Designing a minibinder against a Chloroflexota thioredoxin

How does a small helical protein hold on to a surface that is partly greasy, partly charged and partly bare backbone? This site on thioredoxin, a redox protein, offers tryptophan and methionine side chains to cover, charges to pair with, and loops whose backbone can form hydrogen bonds.

The target's sequence: MVAELNHISDDTFEAQVIEAEQPVLVDFGADWCHPCRQLDPIVSELADELHGKVKVAKFNIDTNMKTPVRYGVMGVPTLILFINGEDRERVIGYQSKKRILAQLEPHLKQS

The starting binder's sequence: QKLSYNEFPRGLSRRERVAFIIKEIEERLKGPMSPDERKKAIAALKKYYKMMEEIEEEEKKKQ

Predicted structure:
């Protein structure tokens, strides 16, 4: 059973991402975004593989507009890795799990 | 100390970032979408248009 991913909003972003003690990978998407649907199973697999190491969560830019503007999310899907409240890496557009992990890995090994 | 994506990633202003989001939605609306996706995209676009108006009003007050 694939775990349901948490949805983060403008109101919860500070507590759940900025103040988080472990890295957080946020999947910025939208309901009208077909590539976002193609990425969903990959994001779920990432959540399972990184469980306990990186929190993986979803964010809908249509109902929460402040955060995407604040962080310069100009298209969807966009994945952003936050570590200690700072955006450290982003993956723009649809990409395979392998390529996503390759982009995230250097930031996770620094602990 | 670090100029990160937190405030000004790549030097774009709030107005410019909102403009890019608006353009993304407008471009998607030009292509194929289900009726439900189109309805949601139009609703989102209206919200971002409103945000743009608010930003432009704030900028006018500073002049």
């Amino acid at each position: 059973m694939v775990a349901e991913l948490n949805h983060i909003s403008d109101d919860t972003f500070e507590a759940q991402v900025i103040e988080a003690e472990q890295p957080v990978l946020v999947d910025f998407g939208a309901d009208w975004c077909h590539p976002c649907r193609q990425l969903d199973p990959i994001v779920s697999e990432l959540a399972d593989e990184l469980h306990g190491k990186v929190k993986v969560a979803k964010f809908n830019i249509d109902t929460n507009m402040k955060t995407p503007v604040r962080y310069g999310v100009m298209g969807v899907p966009t994945l952003i890795l936050f570590i200690n409240g700072e955006d450290r890496e982003r993956v723009i557009g649809y990409q395979s799990k392998k390529r996503i992990l390759a982009q995230l890995e250097p930031h996770l090994k620094q602990s | 100390q670090k100029l990160s994506y937190n405030e000004f990633p790549r030097g774009l202003s709030r107005r410019e970032r909102v403009a890019f989001i608006i353009k993304e939605i407008e471009e998607r609306l030009k292509g194929p979408m289900s009726p439900d996706e189109r309805k949601k995209a139009i609703a989102a676009l209206k919200k971002y248009y409103k945000m743009m108006e608010e930003i432009e009003e704030e900028e006018k007050k500073k002049q």

All structures and binding outcomes here are computed, not measured. Each design makes substitutions in the binder and is compared with the baseline, the best design so far.

Does the design with tyrosine in place of Ile21 lose affinity for the target? Prediction: yes, a great deal. In the binder's second helix, Ile21 only grazes the target's Val69, Val73 and Met74. With tyrosine, no reliable binding arrangement emerges, perhaps because the ring needs more room than is available.

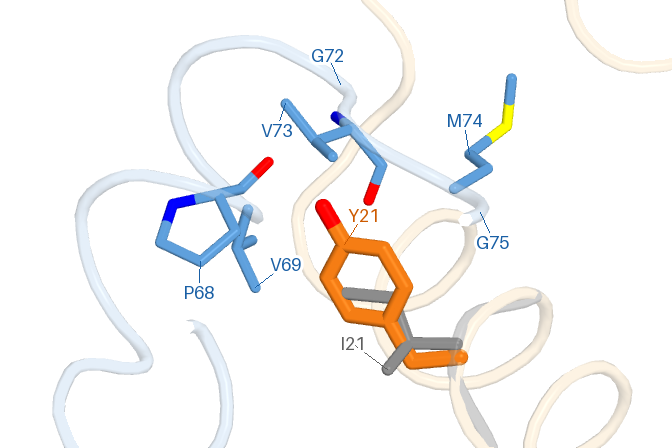
Tyrosine (new, orange) replaces Ile21 (old, gray), overlaid on the baseline pose near target Val69, Val73 and Met74 (blue). Here and below, any dashes link polar atoms that lie close in one sampled model; the discussion ignores those that don't recur across predictions.

Would valine in place of Tyr48 be a step backward? Prediction: yes, binding worsens sharply. From the third helix, Tyr48 hydrogen-bonds to the backbone of target Ile61 and rests against target Met65. Valine lacks both the reach and the hydroxyl, which may be why the complex becomes uncertain.

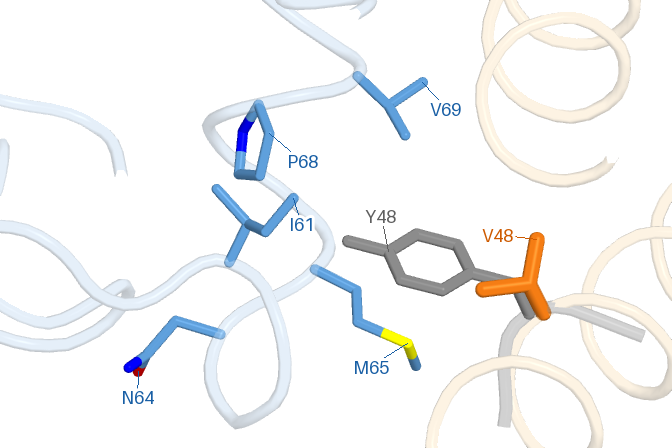
Valine replacing Tyr48, overlaid on the baseline pose near target Ile61 and Met65.

Would a design with tyrosine in place of Lys40 bind better or worse than the baseline? Prediction: far worse. Lys40, in the third helix, lies against the target's Asp31, and its replacement leaves no dependable pose. A flexible, positive side chain plausibly suits this acidic neighbor better than a rigid ring does.

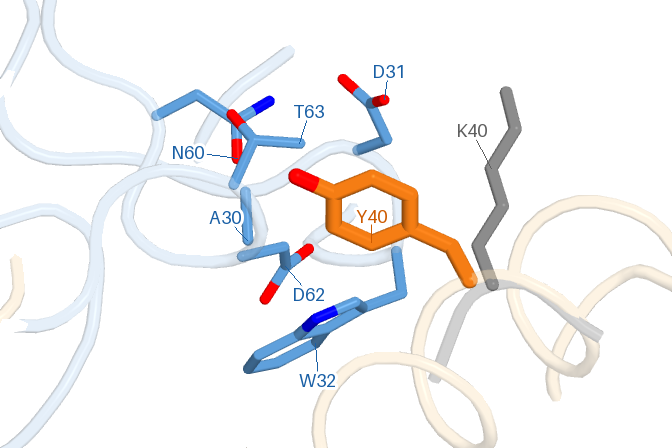
Tyrosine replacing Lys40, overlaid on the baseline pose near target Asp31 and Trp32.

Is binding stronger or weaker with isoleucine in place of Ala41? Prediction: much weaker. This third-helix alanine sits against the target's Trp32. The isoleucine design has no convincing fit, suggesting that the tryptophan leaves little space for more than a methyl group.

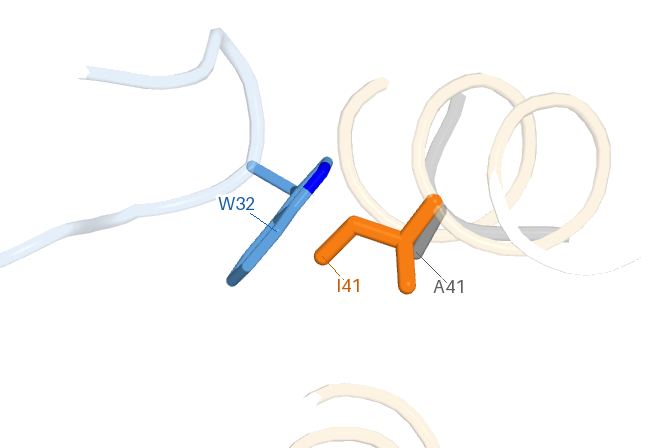
Isoleucine replacing Ala41, overlaid on the baseline pose beside target Trp32.

Would alanine in place of Pro9 hurt the binder's grip? Prediction: no, it would improve it. In the first helix, proline merely brushes the target's Tyr71, Gly72 and Arg90, whereas alanine settles against Gly72. The binder's Asn6 also gains contact with Arg90, and its Arg10 hydrogen-bonds to the backbone of target Asp87. Removing proline's rigid ring may let the helix sit closer. This design becomes the baseline.

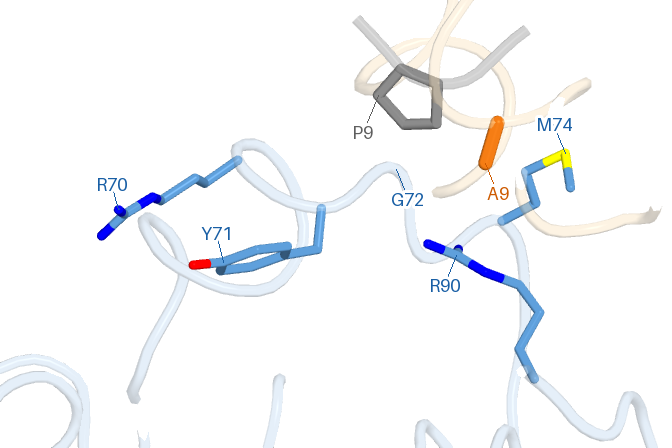
Alanine replacing Pro9, near target Tyr71, Gly72 and Arg90.

What would you expect histidine in place of Arg28 to do to binding? Prediction: probably strengthen it. Arg28, in the second helix, touches the target's Trp32 and Pro35 and hydrogen-bonds to the backbone of its Val76. Histidine keeps only the Trp32 contact, while the binder's Ile21 now meets target Pro68. These contacts do not clearly explain the gain. Histidine is carried forward.

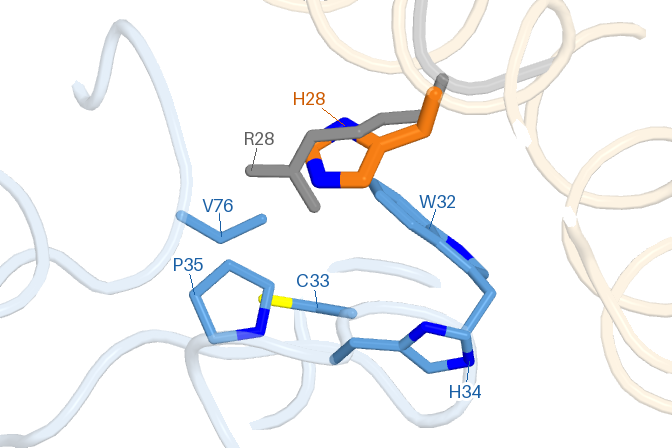
Histidine replacing Arg28, near target Trp32, Pro35 and Val76.

Does tyrosine in place of Phe20 cost affinity? Prediction: no, affinity is about the same. Either ring lies against target Met74 from the second helix, so the hydroxyl seems to add little. Contacts from the binder's Asn6 to target Asp87 and its Met51 to target Val69 lapse. The baseline keeps phenylalanine.

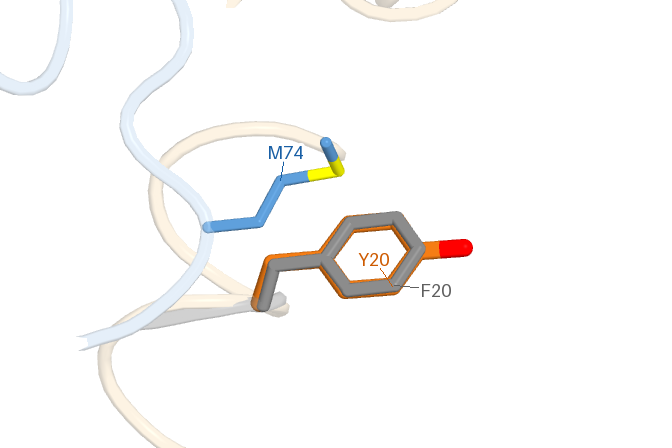
Tyrosine replacing Phe20, beside target Met74.

Would leucine in place of Ile25 set the binder back? Prediction: yes, a long way. Both isomers touch target Trp32 from the second helix, but with leucine the binder shifts, and its Asn6 loses hydrogen bonds to target Asp87 and Arg90. Side-chain shape at Trp32 appears to influence how the distant first helix sits.

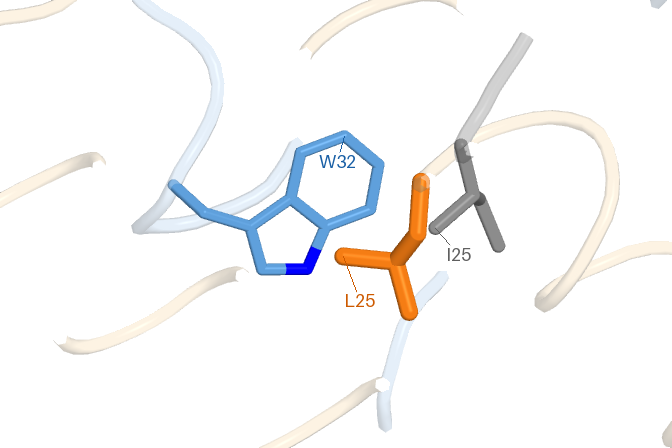
Leucine replacing Ile25, beside target Trp32.

Would a design with aspartate in place of Asn6 and tyrosine in place of Phe8 bind better or worse? Prediction: far worse than the baseline. Both positions are in the first helix. Asn6 hydrogen-bonds to target Arg90 and the backbone of target Asp87; aspartate forms a salt bridge with Arg90 but brings negative charge close to Asp87. Tyrosine nearly loses the contact Phe8 makes with target Met74. Either substitution could be responsible.

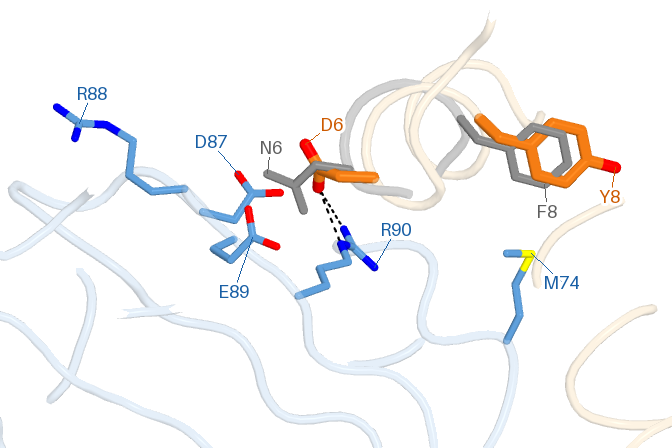
Aspartate replacing Asn6 and tyrosine replacing Phe8, near target Met74, Asp87 and Arg90.

Does the binder fare better or worse with leucine in place of Ala41? Prediction: much worse. Like isoleucine, leucine yields no trustworthy complex. Moving the branch farther along the side chain apparently does not relieve crowding at target Trp32.

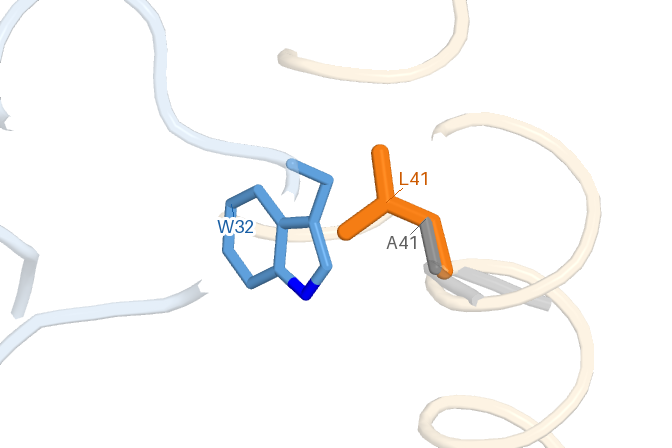
Leucine replacing Ala41, overlaid on the baseline pose beside target Trp32.

Would histidine in place of Asn6 loosen the binder's hold? Prediction: yes, greatly. Histidine loses asparagine's hydrogen bonds to target Asp87 and Arg90 and only skims target Arg70. The binder shifts, and its Arg10 loses a salt bridge and a backbone hydrogen bond with Asp87. Being polar does not seem to be enough here.

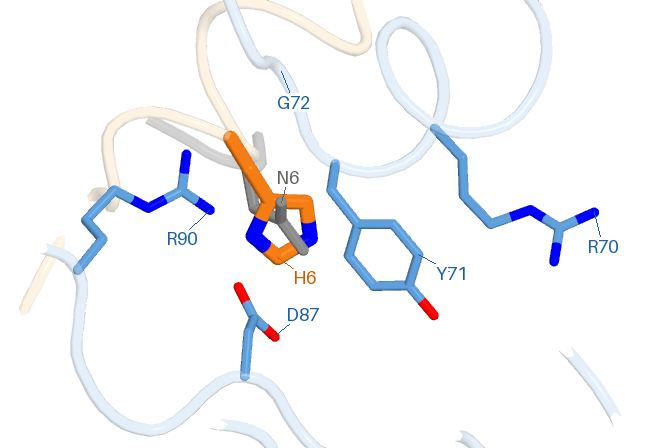
Histidine replacing Asn6, with the baseline overlaid on the new pose, near target Arg70, Asp87 and Arg90.

What might arginine in place of Phe8 do to binding? Prediction: probably weaken it. Phenylalanine covers target Met74, which arginine hardly reaches. A charged side chain is likely a poorer partner for methionine, and a new contact between the binder's Tyr48 and target Ile61 does not compensate.

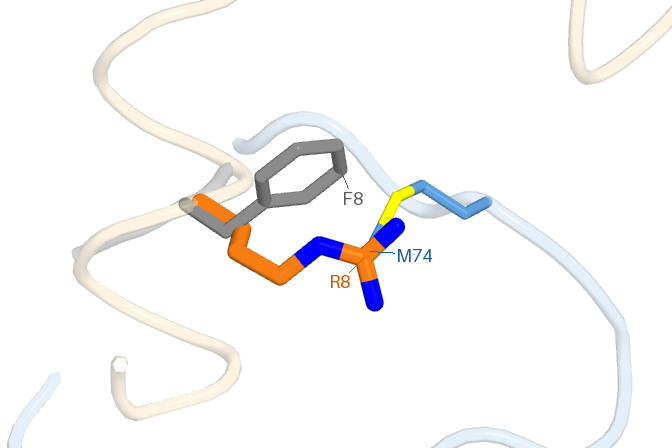
Arginine replacing Phe8, beside target Met74.

Is affinity lost with tryptophan in place of Phe20 and glutamine in place of Met51? Prediction: yes, a large amount. Tryptophan keeps the contact with target Met74, hydrogen-bonds to its backbone and reaches target Ile61. In the third helix, glutamine gives up methionine's contacts with target Met65 and Val69. The binder shifts, and its Tyr5 leaves target Arg90 and Ile92. Added bulk, lost nonpolar contact or both could be the cause.

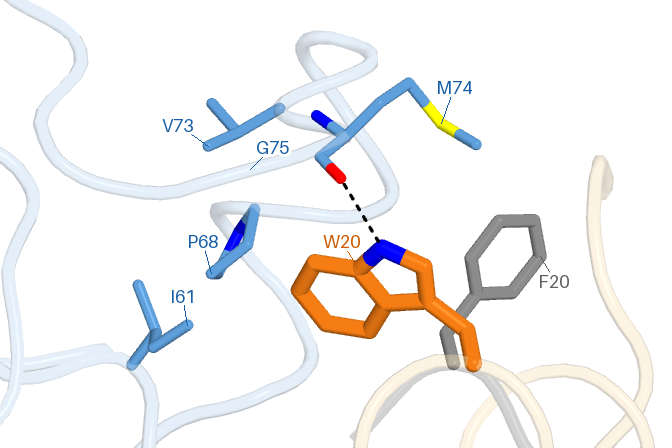
Tryptophan replacing Phe20, with the baseline overlaid on the new pose, near target Ile61 and Met74.

Would histidine in place of Arg17 be a step backward? Prediction: yes, a large one. From the second helix, arginine hydrogen-bonds to the backbone of target Val69 and Arg70. Histidine touches target Pro68 and Val69 but makes neither bond, presumably because it is too short. The binder's Asn6 and Arg10 also lose their bonds to the backbone of target Asp87.

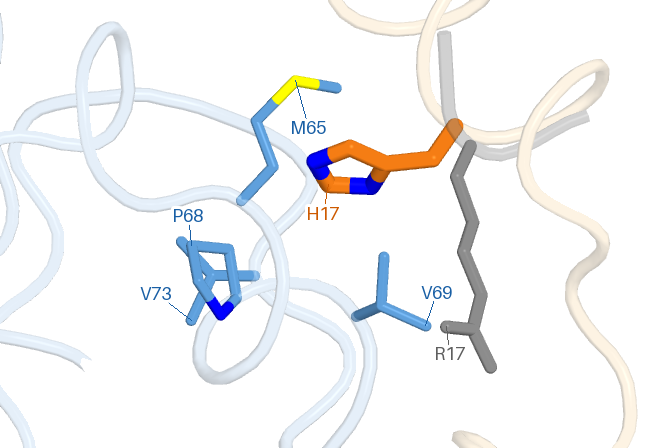
Histidine replacing Arg17, with the baseline overlaid on the new pose, near target Pro68 and Val69.

Would a design with valine in place of Asn6 bind better or worse than the baseline? Prediction: far worse. Valine still touches target Arg90, but its side chain cannot hydrogen-bond. The binder moves, and its Phe8 leaves target Met74. Together with the aspartate and histidine designs, this suggests a need for a small, neutral amide.

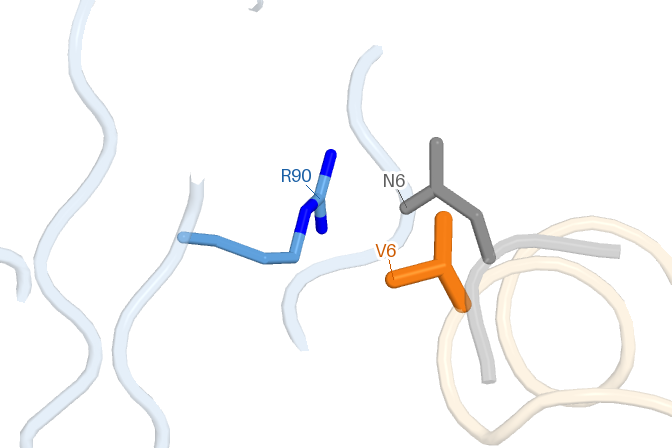
Valine replacing Asn6, with the baseline overlaid on the new pose, beside target Arg90.

Is binding better or worse with aspartate in place of Glu24? Prediction: better. Both acids, in the second helix, lie against target Gly75 and hydrogen-bond to the backbone of target Val76. The binder's His28 now bonds to that backbone too, although its Lys40 and Met51 lose contact with target Asp31 and Val69, respectively. The shorter acid may draw the helix closer to this loop. Aspartate joins the baseline.

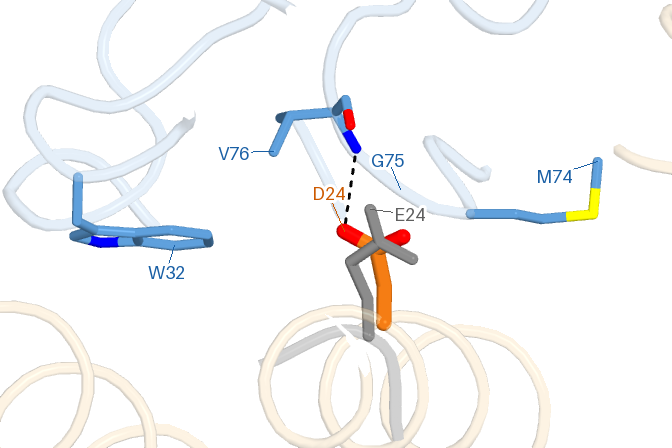
Aspartate replacing Glu24, near target Gly75 and Val76.

Would lysine in place of Ala43 hurt the binder's grip? Prediction: no, binding should hold steady. Neither residue makes lasting contact with the target from this third-helix position, which probably explains the indifference. The baseline keeps alanine.

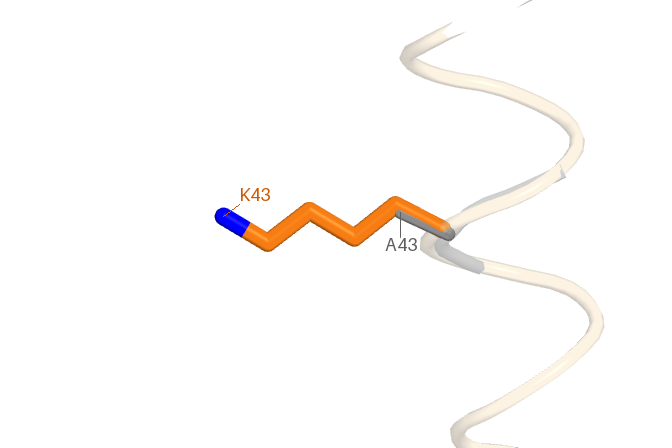
Lysine replacing Ala43, with no target residue close enough to draw.

What would you expect from proline in place of both Lys2 and Tyr5? Prediction: probably stronger binding. Position 2, in the binder's opening loop, has no steady target contact either way. Position 5, in the first helix, keeps target Arg90 but lets go of target Ile92, while the binder's Asn6 gains target Glu89. Prolines may stiffen this end of the chain, though neither can be credited alone. Both enter the baseline.

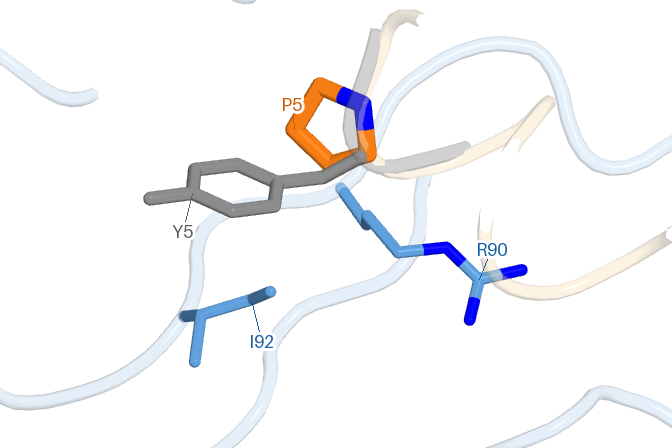
Proline replacing Tyr5, near target Arg90 and Ile92.

Does the design with methionine in place of Ala41 lose affinity? Prediction: yes, heavily. Even this flexible, unbranched side chain gives no credible pose where alanine meets target Trp32. With isoleucine and leucine faring alike, size is the likeliest obstacle.

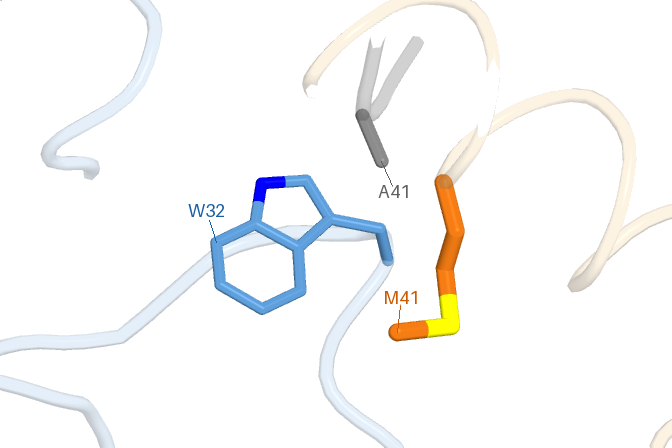
Methionine replacing Ala41, overlaid on the baseline pose beside target Trp32.

The best design overall carries Pro2, Pro5, Ala9, Asp24 and His28. It has a confidently modelled interface and is predicted to bind far better than the starting binder.

Its sequence: QPLSPNEFARGLSRRERVAFIIKDIEEHLKGPMSPDERKKAIAALKKYYKMMEEIEEEEKKKQ

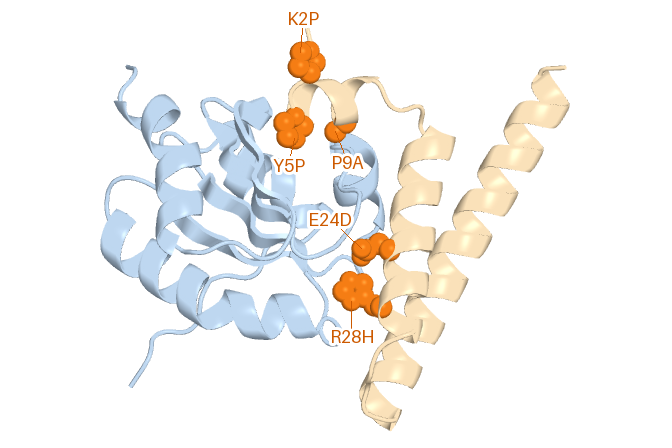
The final complex, with the target pale blue, the binder pale orange and the substituted side chains as orange spheres.

What, then, does this target want? Around its Trp32, the predictions favor a close fit from the binder's Ile25, His28 and a small Ala41, with Lys40 nearby to pair with target Asp31. At its Met74 they favor aromatic cover from the binder's Phe8 and Phe20, with tyrosine tolerated at position 20. They also favor a small alanine at position 9, against target Gly72, and isoleucine at position 21, against target Pro68.

For the target's exposed backbone, the predictions favor hydrogen-bonding side chains of suitable length: the binder's Asn6 reaching Asp87, Arg17 reaching Val69 and Arg70, Asp24 and His28 reaching Val76, and Tyr48 reaching Ile61. They argue against extra bulk at binder positions 21 and 41, arginine at 8, tyrosine at 40, shorter side chains at 17 and 48, and replacing Asn6. Even leucine in place of Ile25 is predicted to be costly, so shape deserves as much attention as chemical class.